# Substitutions in an antibody Fv against a cystatin-B-like target

The target is a cystatin-B-like protein from the loach *Misgurnus anguillicaudatus*, and the binder is an antibody Fv made of a VH and a VL chain.

Target sequence: MASNWSSEKEATPEIQEICNRMKPFAEGSVGLTFSVFIAKQYIFQFNEDTHKMKYSIRVQGQDYYIHLEVAKSPVEELKFINCLLPRTADDPLPHF

Starting design: VH: EVQLQQSGAELVRPGASVKLSCTASGFTSTKRYIHWVKQRPEQGLEWIGRINPGDGSTRYAPKFQDKATITADTSSNTAYLQLSSLTSEDTAVYYCTRLEPEEFSLREYWGQGTTLTVSS VL: DIQMTQTTSSLSASLGDRVTISCRASQDVEGLLNWYQQKPDGTVKLLIYYAKKLESGVPSRFSGSGSGTDYSLTISNLEQEDIATYFCQQTYELPYTFGGGTKVEIK

Co-folded model of the target and the binder:
Amino acid sequence: MASNWSSEKEATPEIQEICNRMKPFAEGSVGLTFSVFIAKQYIFQFNEDTHKMKYSIRVQGQDYYIHLEVAKSPVEELKFINCLLPRTADDPLPHF
Amino acid sequence: EVQLQQSGAELVRPGASVKLSCTASGFTSTKRYIHWVKQRPEQGLEWIGRINPGDGSTRYAPKFQDKATITADTSSNTAYLQLSSLTSEDTAVYYCTRLEPEEFSLREYWGQGTTLTVSS
Amino acid sequence: DIQMTQTTSSLSASLGDRVTISCRASQDVEGLLNWYQQKPDGTVKLLIYYAKKLESGVPSRFSGSGSGTDYSLTISNLEQEDIATYFCQQTYELPYTFGGGTKVEIK
Repeated sequence: MASNWSSEKEATPEIQEICNRMKPFAEGSVGLTFSVFIAKQYIFQFNEDTHKMKYSIRVQGQDYYIHLEVAKSPVEELKFINCLLPRTADDPLPHF
Repeated sequence: EVQLQQSGAELVRPGASVKLSCTASGFTSTKRYIHWVKQRPEQGLEWIGRINPGDGSTRYAPKFQDKATITADTSSNTAYLQLSSLTSEDTAVYYCTRLEPEEFSLREYWGQGTTLTVSS
Repeated sequence: DIQMTQTTSSLSASLGDRVTISCRASQDVEGLLNWYQQKPDGTVKLLIYYAKKLESGVPSRFSGSGSGTDYSLTISNLEQEDIATYFCQQTYELPYTFGGGTKVEIK
């Protein structure tokens, strides 16, 4: 099995905090400024060999949705990986 | 209730083989690794190996590579540890373990242990 | 194989004491270090993973510290239920290996 992604979950304050910390990196990657950046849903995946956690997050923007990919190491270091835009609320969260 | 239930105590003769079982219940996924750990009286814990139930792949500590065979049956959520050519060195308690990751934390479950006694 | 050393095999302490248990790895394990508690009845429970993170439901009197090759488990206020043997384990590379254990007793 390539991955064990969770079922889709409603965002929590902890997920929103991850999004807030990753926002500048997402903005830099696409050359935009996001005036609205609200986490809505997410899925996560744990790799038992590397102990890395991955998050795939649906973020509500002003005029569209954004899919945000974030990795977290065992030592709690967060890393922006990618974002996809424009998305709709109905687009499935990708399995990175 | 989330748990790992291990098979009952075994008393076996030297030279025989034995197959211990570990059944997972209450978990949301059947694809997590199952690890096996040995503990001899007054000794520490030794990692034996693990199986990926999703594809059947295994890894073993070198010490156990010719002693242990780990298998799994996904239809019954059960992993097995087979020990061959038993000697008194194999007398121990054997545990199975499994991770259950959450979005911000990690939980690890242990079976209750199975006592194996190898006696002539 | 990475050797995990707990030089103290047993210790005695009074209720309410601060107890520190040490674990040394033969090479850098990059914080992939667990602590386990084994009660006298044989029950084993993960306390600390990734050197410092408490598993859910573990009392806050337990804490982990260290990096590189040197790690510690601290019990800030020893209670009767903490009578157990404590093992460290590295999960940095296969085969995973455990320390020899430190038995904690009430004097």

Everything below, structures and outcomes alike, is computed from a model's view of the interface, not measured at the bench. Residues are numbered sequentially along each chain as shown.

## VH E103Y

Glu103 sits in CDR-H3. What happens when this acidic side chain becomes a large, neutral aromatic one?

Predicted binding is far weaker, and the starting design stays the baseline. There, Glu103 hydrogen-bonds to the target's Tyr42, packs against Tyr42 and Phe44, and makes a backbone hydrogen bond to Tyr55. The model can't place Tyr103 with confidence, so its contacts can't be compared. The added bulk may be hard to fit here.

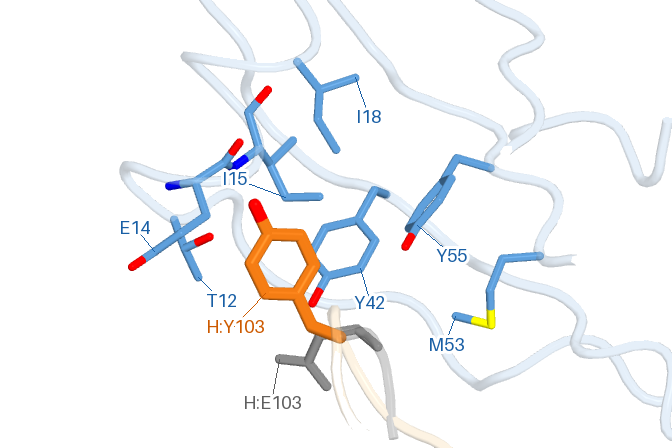
Close-up of VH E103Y, with the old side chain in gray, the new one in orange and target residues, including Tyr42, Glu14 and Ile15, in blue. Only one of the repeated predictions is pictured each time, with dashes for its possible hydrogen bonds; the text goes by what most predictions agree on, which may be fewer bonds.

## VH L99F

Leu99 is also in CDR-H3. Does a larger, aromatic side chain do better than this aliphatic one?

The modelled interaction gets far weaker, so the baseline is unchanged. Leu99 packs against the target's Phe46 in the baseline, whereas Phe99 has no reliably modelled position. Size is again a plausible cause, since phenylalanine is bulkier than leucine.

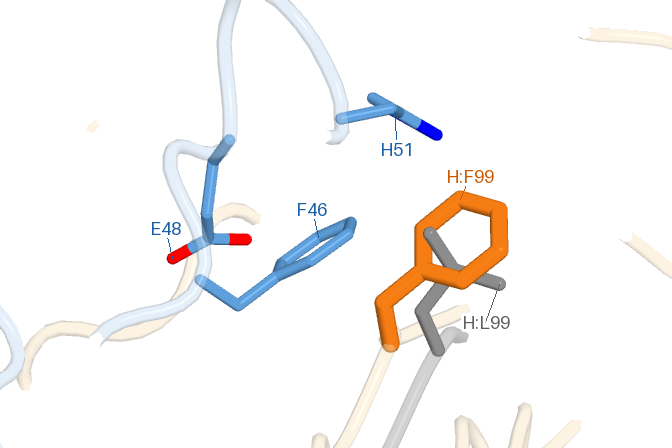
Close-up of VH L99F with the target's Phe46, Glu48 and His51.

## VH T30N

Thr30 lies in CDR-H1. Can swapping one small polar residue for another matter?

Yes: the modelled interaction gets stronger, and T30N is carried forward into a new baseline. Yet neither Thr30 nor Asn30 has a lasting contact with the target. The differences lie elsewhere. VH Leu99 now also packs against the target's Glu48, and VL Thr91 gains a backbone hydrogen bond to His51, while VH Tyr33 loses its backbone hydrogen bond to Glu48. Any benefit would have to be indirect, and the contacts don't show how it arises.

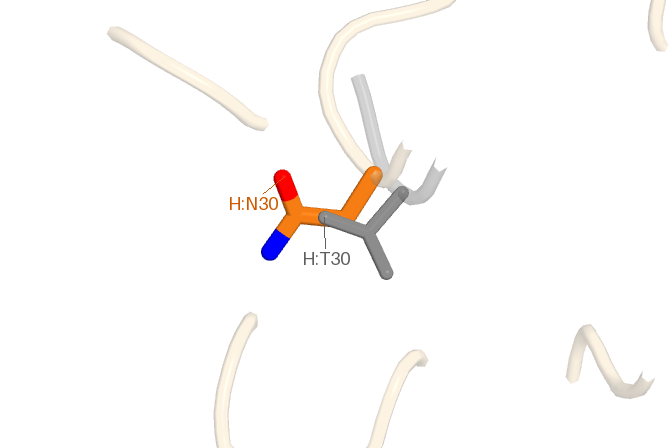
Close-up of VH T30N, where no target residue is close enough to be drawn.

## VH F104W + VL L32F

This variant enlarges two nonpolar side chains at once, Phe104 in CDR-H3 and Leu32 in CDR-L1. Is there room for both?

Predicted binding is far weaker, and the baseline stands. In it, Phe104 packs against the target's Glu14, Ile15 and Tyr55, and Leu32 against His51 and Pro74. Neither replacement is placed with confidence. Excess size could explain the loss, but the pair doesn't reveal which substitution is responsible.

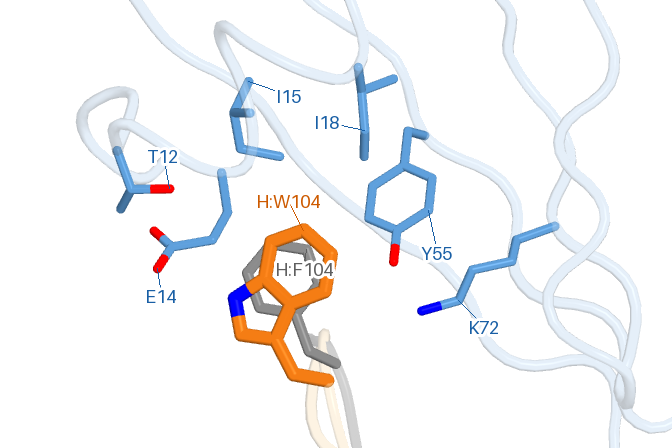
Close-up of VH F104W with target residues including Glu14, Ile15 and Tyr55.

## VH Y33H

Tyr33 is in CDR-H1. Can histidine, a smaller ring that is still able to hydrogen-bond, stand in for it?

The modelled interaction gets far weaker, and Tyr33 stays. Tyr33 packs against the target's Glu48 and Asp49 and hydrogen-bonds to Asp49. His33 still packs against Glu48 and makes a backbone hydrogen bond to it, but has no contact with Asp49. The shorter side chain probably gives up that partner. Other contacts go too: VH Arg32's hydrogen bond to the backbone of Phe46, VH Leu99's packing on Glu48 and VL Thr91's backbone hydrogen bond to His51.

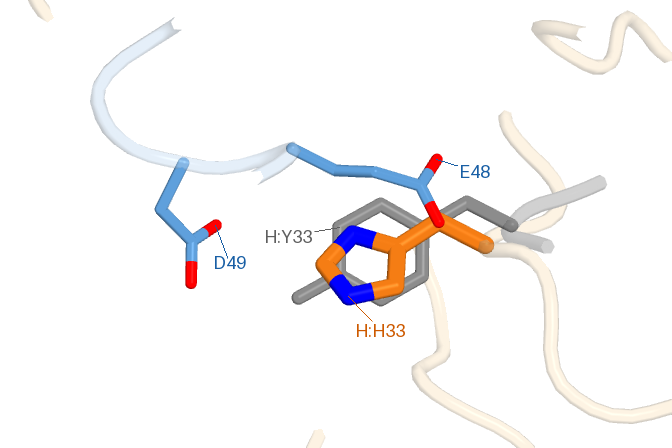
Close-up of VH Y33H with the target's Glu48 and Asp49.

## VH P53L + E103P

Here Pro53 in CDR-H2 becomes leucine, while Glu103 in CDR-H3 becomes proline. What follows from removing the charge at 103?

Predicted binding is stronger, and both substitutions join the baseline. Position 53 has no steady target contact before or after. Pro103 gives up Glu103's side-chain hydrogen bond to the target's Tyr42, but keeps the packing on Tyr42 and Phe44 and the backbone hydrogen bond to Tyr55. VH Arg32 also loses its salt bridge with Glu48. A compact, uncharged residue may suit these two aromatic neighbours, though the gain belongs to the pair and can't be assigned to either change.

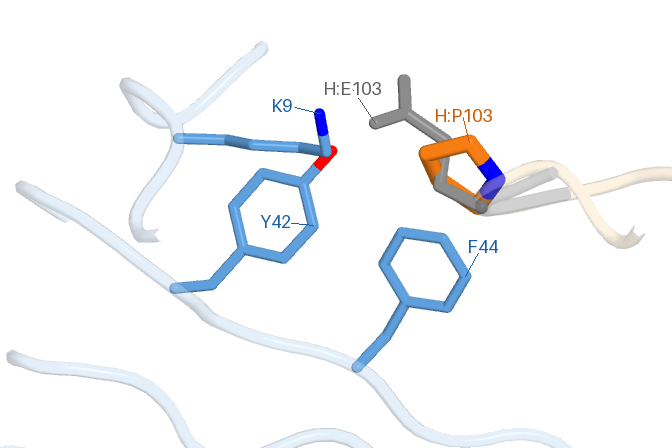
Close-up of VH E103P with the target's Lys9, Tyr42 and Phe44.

## VL E30K

Glu30 is in CDR-L1. What does reversing its charge do?

The modelled interaction gets far weaker, so Glu30 is retained. Both Glu30 and Lys30 make only marginal contact with the target's Val75. The whole modelled pose shifts, however, and the local contacts don't explain the size of the loss.

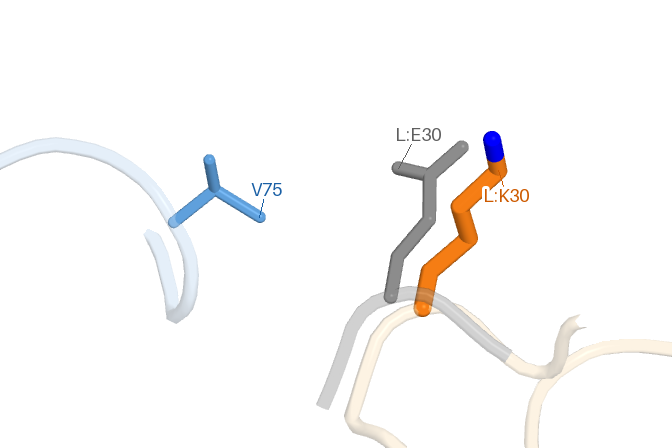
Close-up of VL E30K with the target's Val75.

## VH P103I + VL Y50F

Pro103 in CDR-H3 becomes a larger aliphatic residue, and Tyr50 in CDR-L2 loses only its hydroxyl. Would a greasier surface help?

It doesn't: predicted binding is far weaker, and the baseline remains. Ile103 keeps Pro103's packing on the target's Tyr42 and Phe44 and its backbone hydrogen bond to Tyr55, and adds packing on Ile15 and Tyr55. Phe50 keeps Tyr50's packing on His51 and Pro74 and adds Phe46, but the hydrogen bond to His51 is gone. Losing that polar contact may be costly, although the two effects can't be separated.

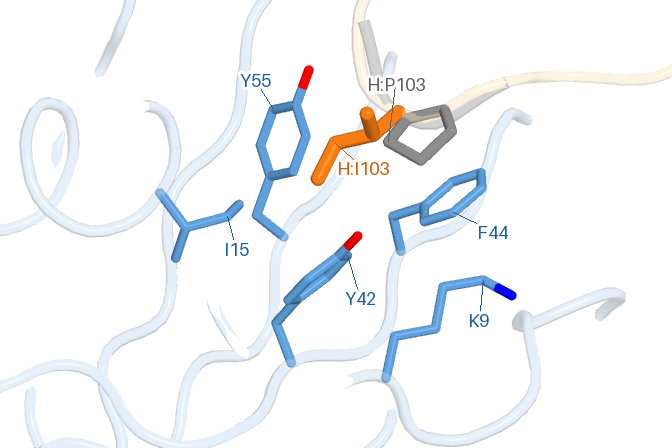
Close-up of VH P103I with target residues including Ile15, Tyr42, Phe44 and Tyr55.

## VH L99I + VL T91I + L94F

Leu99 in CDR-H3 changes to its branched isomer, while Thr91 and Leu94, both in CDR-L3, become isoleucine and phenylalanine. Does this reshaping pay off?

The modelled interaction gets stronger, and all three substitutions enter the baseline. Ile99 retains Leu99's packing on the target's Glu48 but not on Phe46. Ile91 keeps Thr91's backbone hydrogen bond to His51 and now packs against that residue as well. Position 94 has no steady contact either way, and VH Arg32 gains packing on Asn4. Ile91's larger nonpolar side chain is a plausible contributor, but nothing isolates it from the other two.

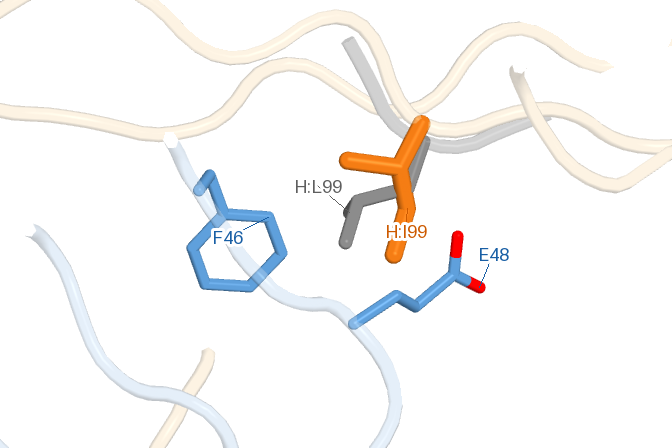
Close-up of VH L99I with the target's Phe46 and Glu48.

## VH R32I

Arg32 is in CDR-H1. Can an uncharged aliphatic residue replace it?

Predicted binding is weaker, so Arg32 stays. Its side chain hydrogen-bonds to the backbone of the target's Phe46 and packs against Asn4; Ile32 has no steady target contact. An isoleucine side chain can't form hydrogen bonds, which probably accounts for part of the loss. VH Lys31 also stops packing against Ala2, and VL Tyr50 loses its hydrogen bond to His51.

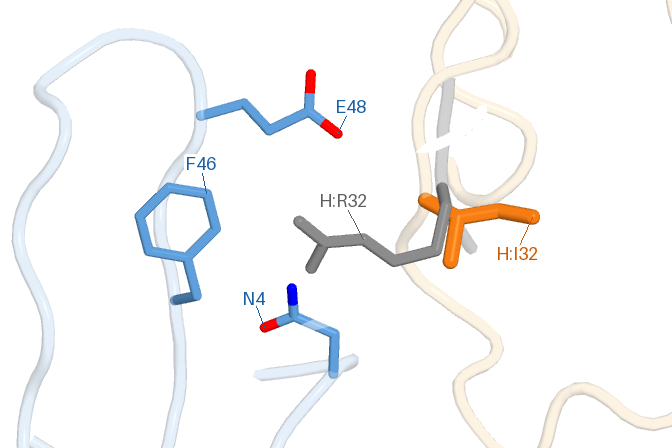
Close-up of VH R32I with the target's Asn4, Phe46 and Glu48.

## VH P101V

Pro101 is in CDR-H3. What does exchanging it for another small nonpolar residue do?

Predicted binding is essentially unchanged, and the baseline keeps Pro101. Pro101 packs against the target's Phe46, while Val101 reaches Phe44, Phe46 and Met53. Elsewhere, VH Arg32 trades packing on Asn4 for packing on Phe46, and VH His35 loses its hydrogen bond to Glu48. The gains and losses may roughly cancel.

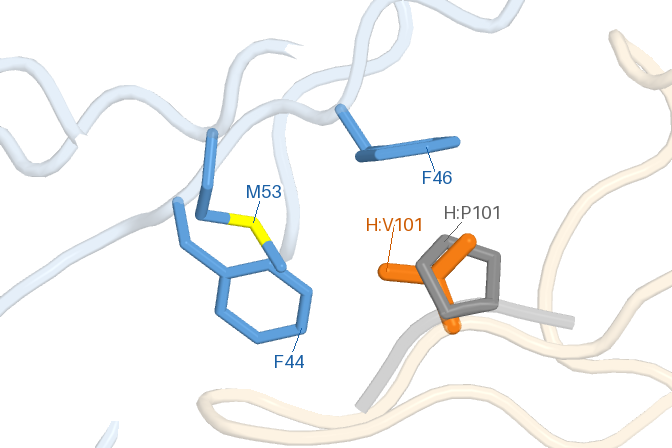
Close-up of VH P101V with the target's Phe44, Phe46 and Met53.

## VH R32I + P101V + VL E55S

Two substitutions already seen singly now come together with Glu55 in CDR-L2 changed to serine. Do they behave as they did alone?

The modelled interaction gets far weaker, a larger drop than R32I gives by itself, and the baseline holds. Ile32 again lacks the contacts Arg32 makes with the target's Asn4 and Phe46. Val101 packs against Phe46 and Met53. Position 55 has no steady contact before or after, and VL Tyr50 loses its hydrogen bond to His51. Losing arginine's polar contact fits the direction of the result, but the extra severity is unexplained.

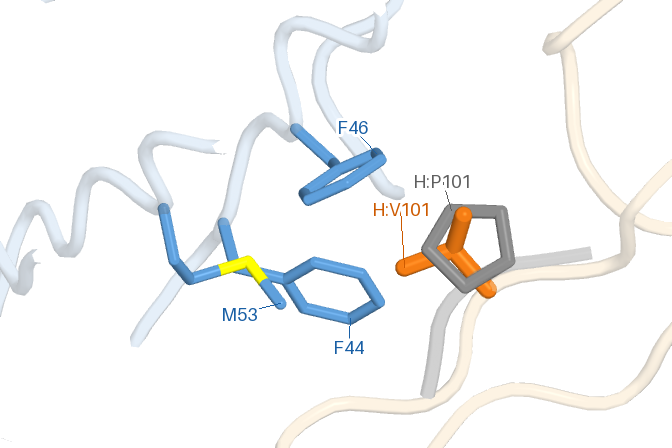
Close-up of VH P101V, from this combined variant, with the target's Phe44, Phe46 and Met53.

## VH P101D

What if position 101 in CDR-H3 receives a negative charge instead?

Predicted binding is far weaker, and Pro101 remains. Asp101 packs against the target's Phe44 rather than Phe46. VH Arg32 loses its packing on Asn4, and VH Tyr33 loses both its hydrogen bond to Asp49 and its packing there. A charged side chain is probably a poor match for these nonpolar rings.

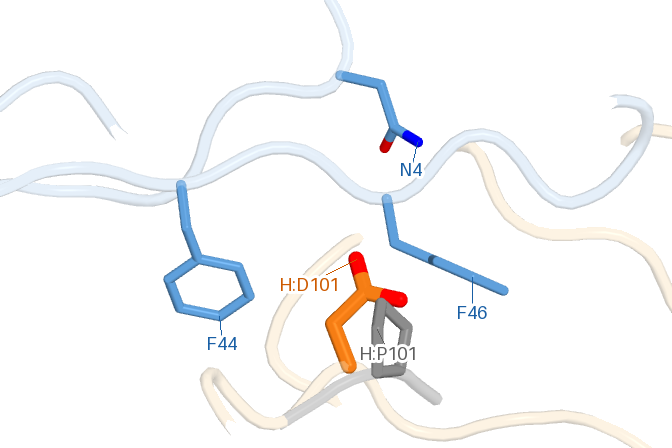
Close-up of VH P101D with the target's Asn4, Phe44 and Phe46.

## VH P101V + VL E30K

Valine returns at 101, this time with the charge reversal at VL 30 in CDR-L1. Does the pair shift the balance?

Predicted binding stays level, so neither is adopted. Val101 again packs against the target's Phe44, Phe46 and Met53 where Pro101 meets only Phe46. Lys30 just grazes Val75, which Glu30 doesn't steadily touch in this baseline, and VH Arg32 loses Asn4. E30K was far more harmful in an earlier baseline; the contacts don't explain the difference.

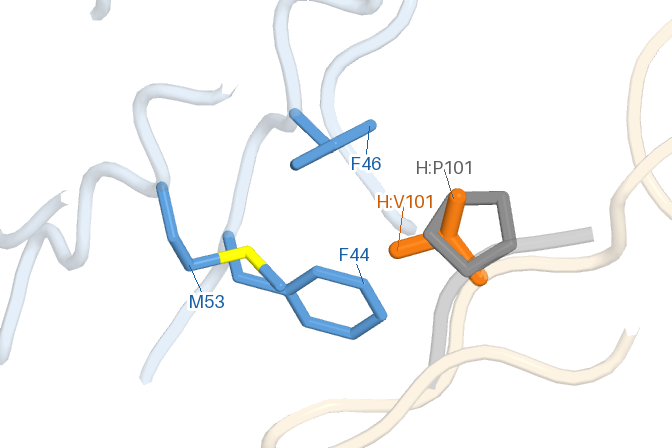
Close-up of VH P101V, from the variant with VL E30K, with the target's Phe44, Phe46 and Met53.

## VH R32I + VL E93K

Isoleucine is tried again at 32 in CDR-H1, alongside a charge reversal at Glu93 in CDR-L3. Can the second change compensate?

There is no sign that it does: the modelled interaction gets weaker, and the baseline is kept. Ile32 once more lacks Arg32's packing on the target's Asn4 and hydrogen bond to the backbone of Phe46, and VH Lys31 loses Ala2. Position 93 has no steady contact with either residue. The missing polar contact at 32 is again the likeliest reason.

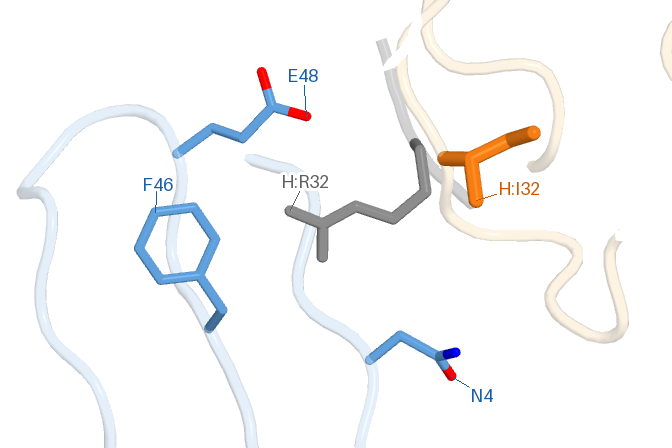
Close-up of VH R32I, from the variant with VL E93K, with the target's Asn4, Phe46 and Glu48.

## VH F104Y + L106N + VL L32V

Phe104 and Leu106, both in CDR-H3, become more polar, and Leu32 in CDR-L1 becomes smaller. Can the interface absorb all three?

Predicted binding is far weaker, and the baseline is untouched. In it, Phe104 packs against the target's Glu14, Ile15, Ile18 and Tyr55, Leu106 against Phe46, and VL Leu32 against His51 and Pro74. None of the new side chains is confidently placed. Added polarity in largely nonpolar surroundings may contribute, but the three can't be told apart.

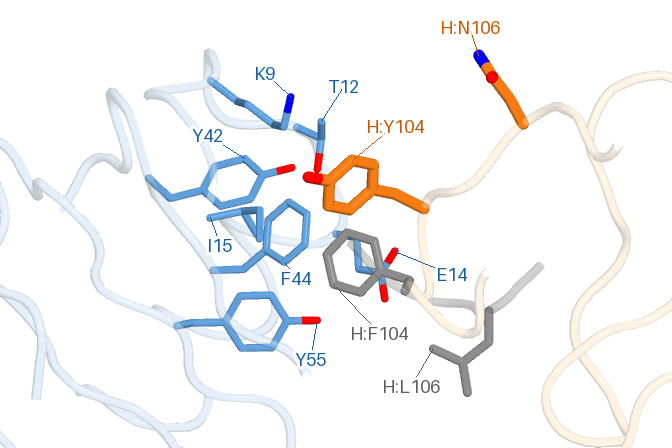
Close-up of VH F104Y and L106N with target residues including Glu14, Ile15, Phe44 and Tyr55.

## The final design

The best design overall is the baseline set by L99I + T91I + L94F. It carries VH T30N, P53L, L99I and E103P with VL T91I and L94F, and its predicted binding is far stronger than the starting design's.

Final design: VH: EVQLQQSGAELVRPGASVKLSCTASGFTSNKRYIHWVKQRPEQGLEWIGRINLGDGSTRYAPKFQDKATITADTSSNTAYLQLSSLTSEDTAVYYCTRIEPEPFSLREYWGQGTTLTVSS VL: DIQMTQTTSSLSASLGDRVTISCRASQDVEGLLNWYQQKPDGTVKLLIYYAKKLESGVPSRFSGSGSGTDYSLTISNLEQEDIATYFCQQIYEFPYTFGGGTKVEIK

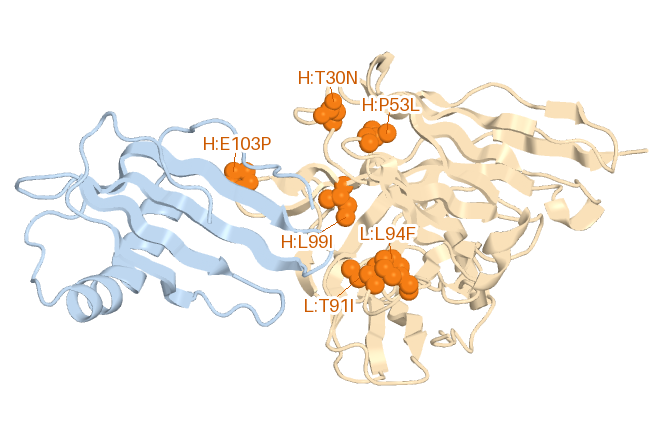
The whole final complex, with the target in pale blue, the binder in pale orange and the side chains that differ from the start as orange spheres.

## What this target wants from a binder

In CDR-H1, the predictions favor Arg32, whose side chain reaches the backbone of the target's Phe46; isoleucine is weaker both alone and in company. They also favor Tyr33, which pairs with Asp49 where histidine doesn't. VH Arg50 forms a salt bridge with Asp49, and His35 hydrogen-bonds to Glu48, though neither was varied.

CDR-H3 meets a largely nonpolar strand surface. Position 101 accepts proline or valine but not aspartate. Position 99 suits leucine or isoleucine, the latter seen only in company, and not phenylalanine. At 103, proline works alongside P53L, tyrosine fails, and isoleucine fails only in a pair. Phe104 and Leu106 look best left nonpolar, though their replacements were never tested alone.

On VL, Leu32 and Tyr50 cover the target's His51 and Pro74, and Tyr50 adds a hydrogen bond; changes to either failed only in combinations. Ile91 packs against His51 in the best design. Lys53, never varied, forms a salt bridge with Glu76 despite the like charge of Lys72 nearby.

The predictions advise against oversized side chains at VH 99 and 103, a negative charge at VH 101, and loss of the polar groups at VH 32 and 33. Residues without direct contact still deserve attention: T30N alone improves the prediction, while the effect of VL E30K depends on its context.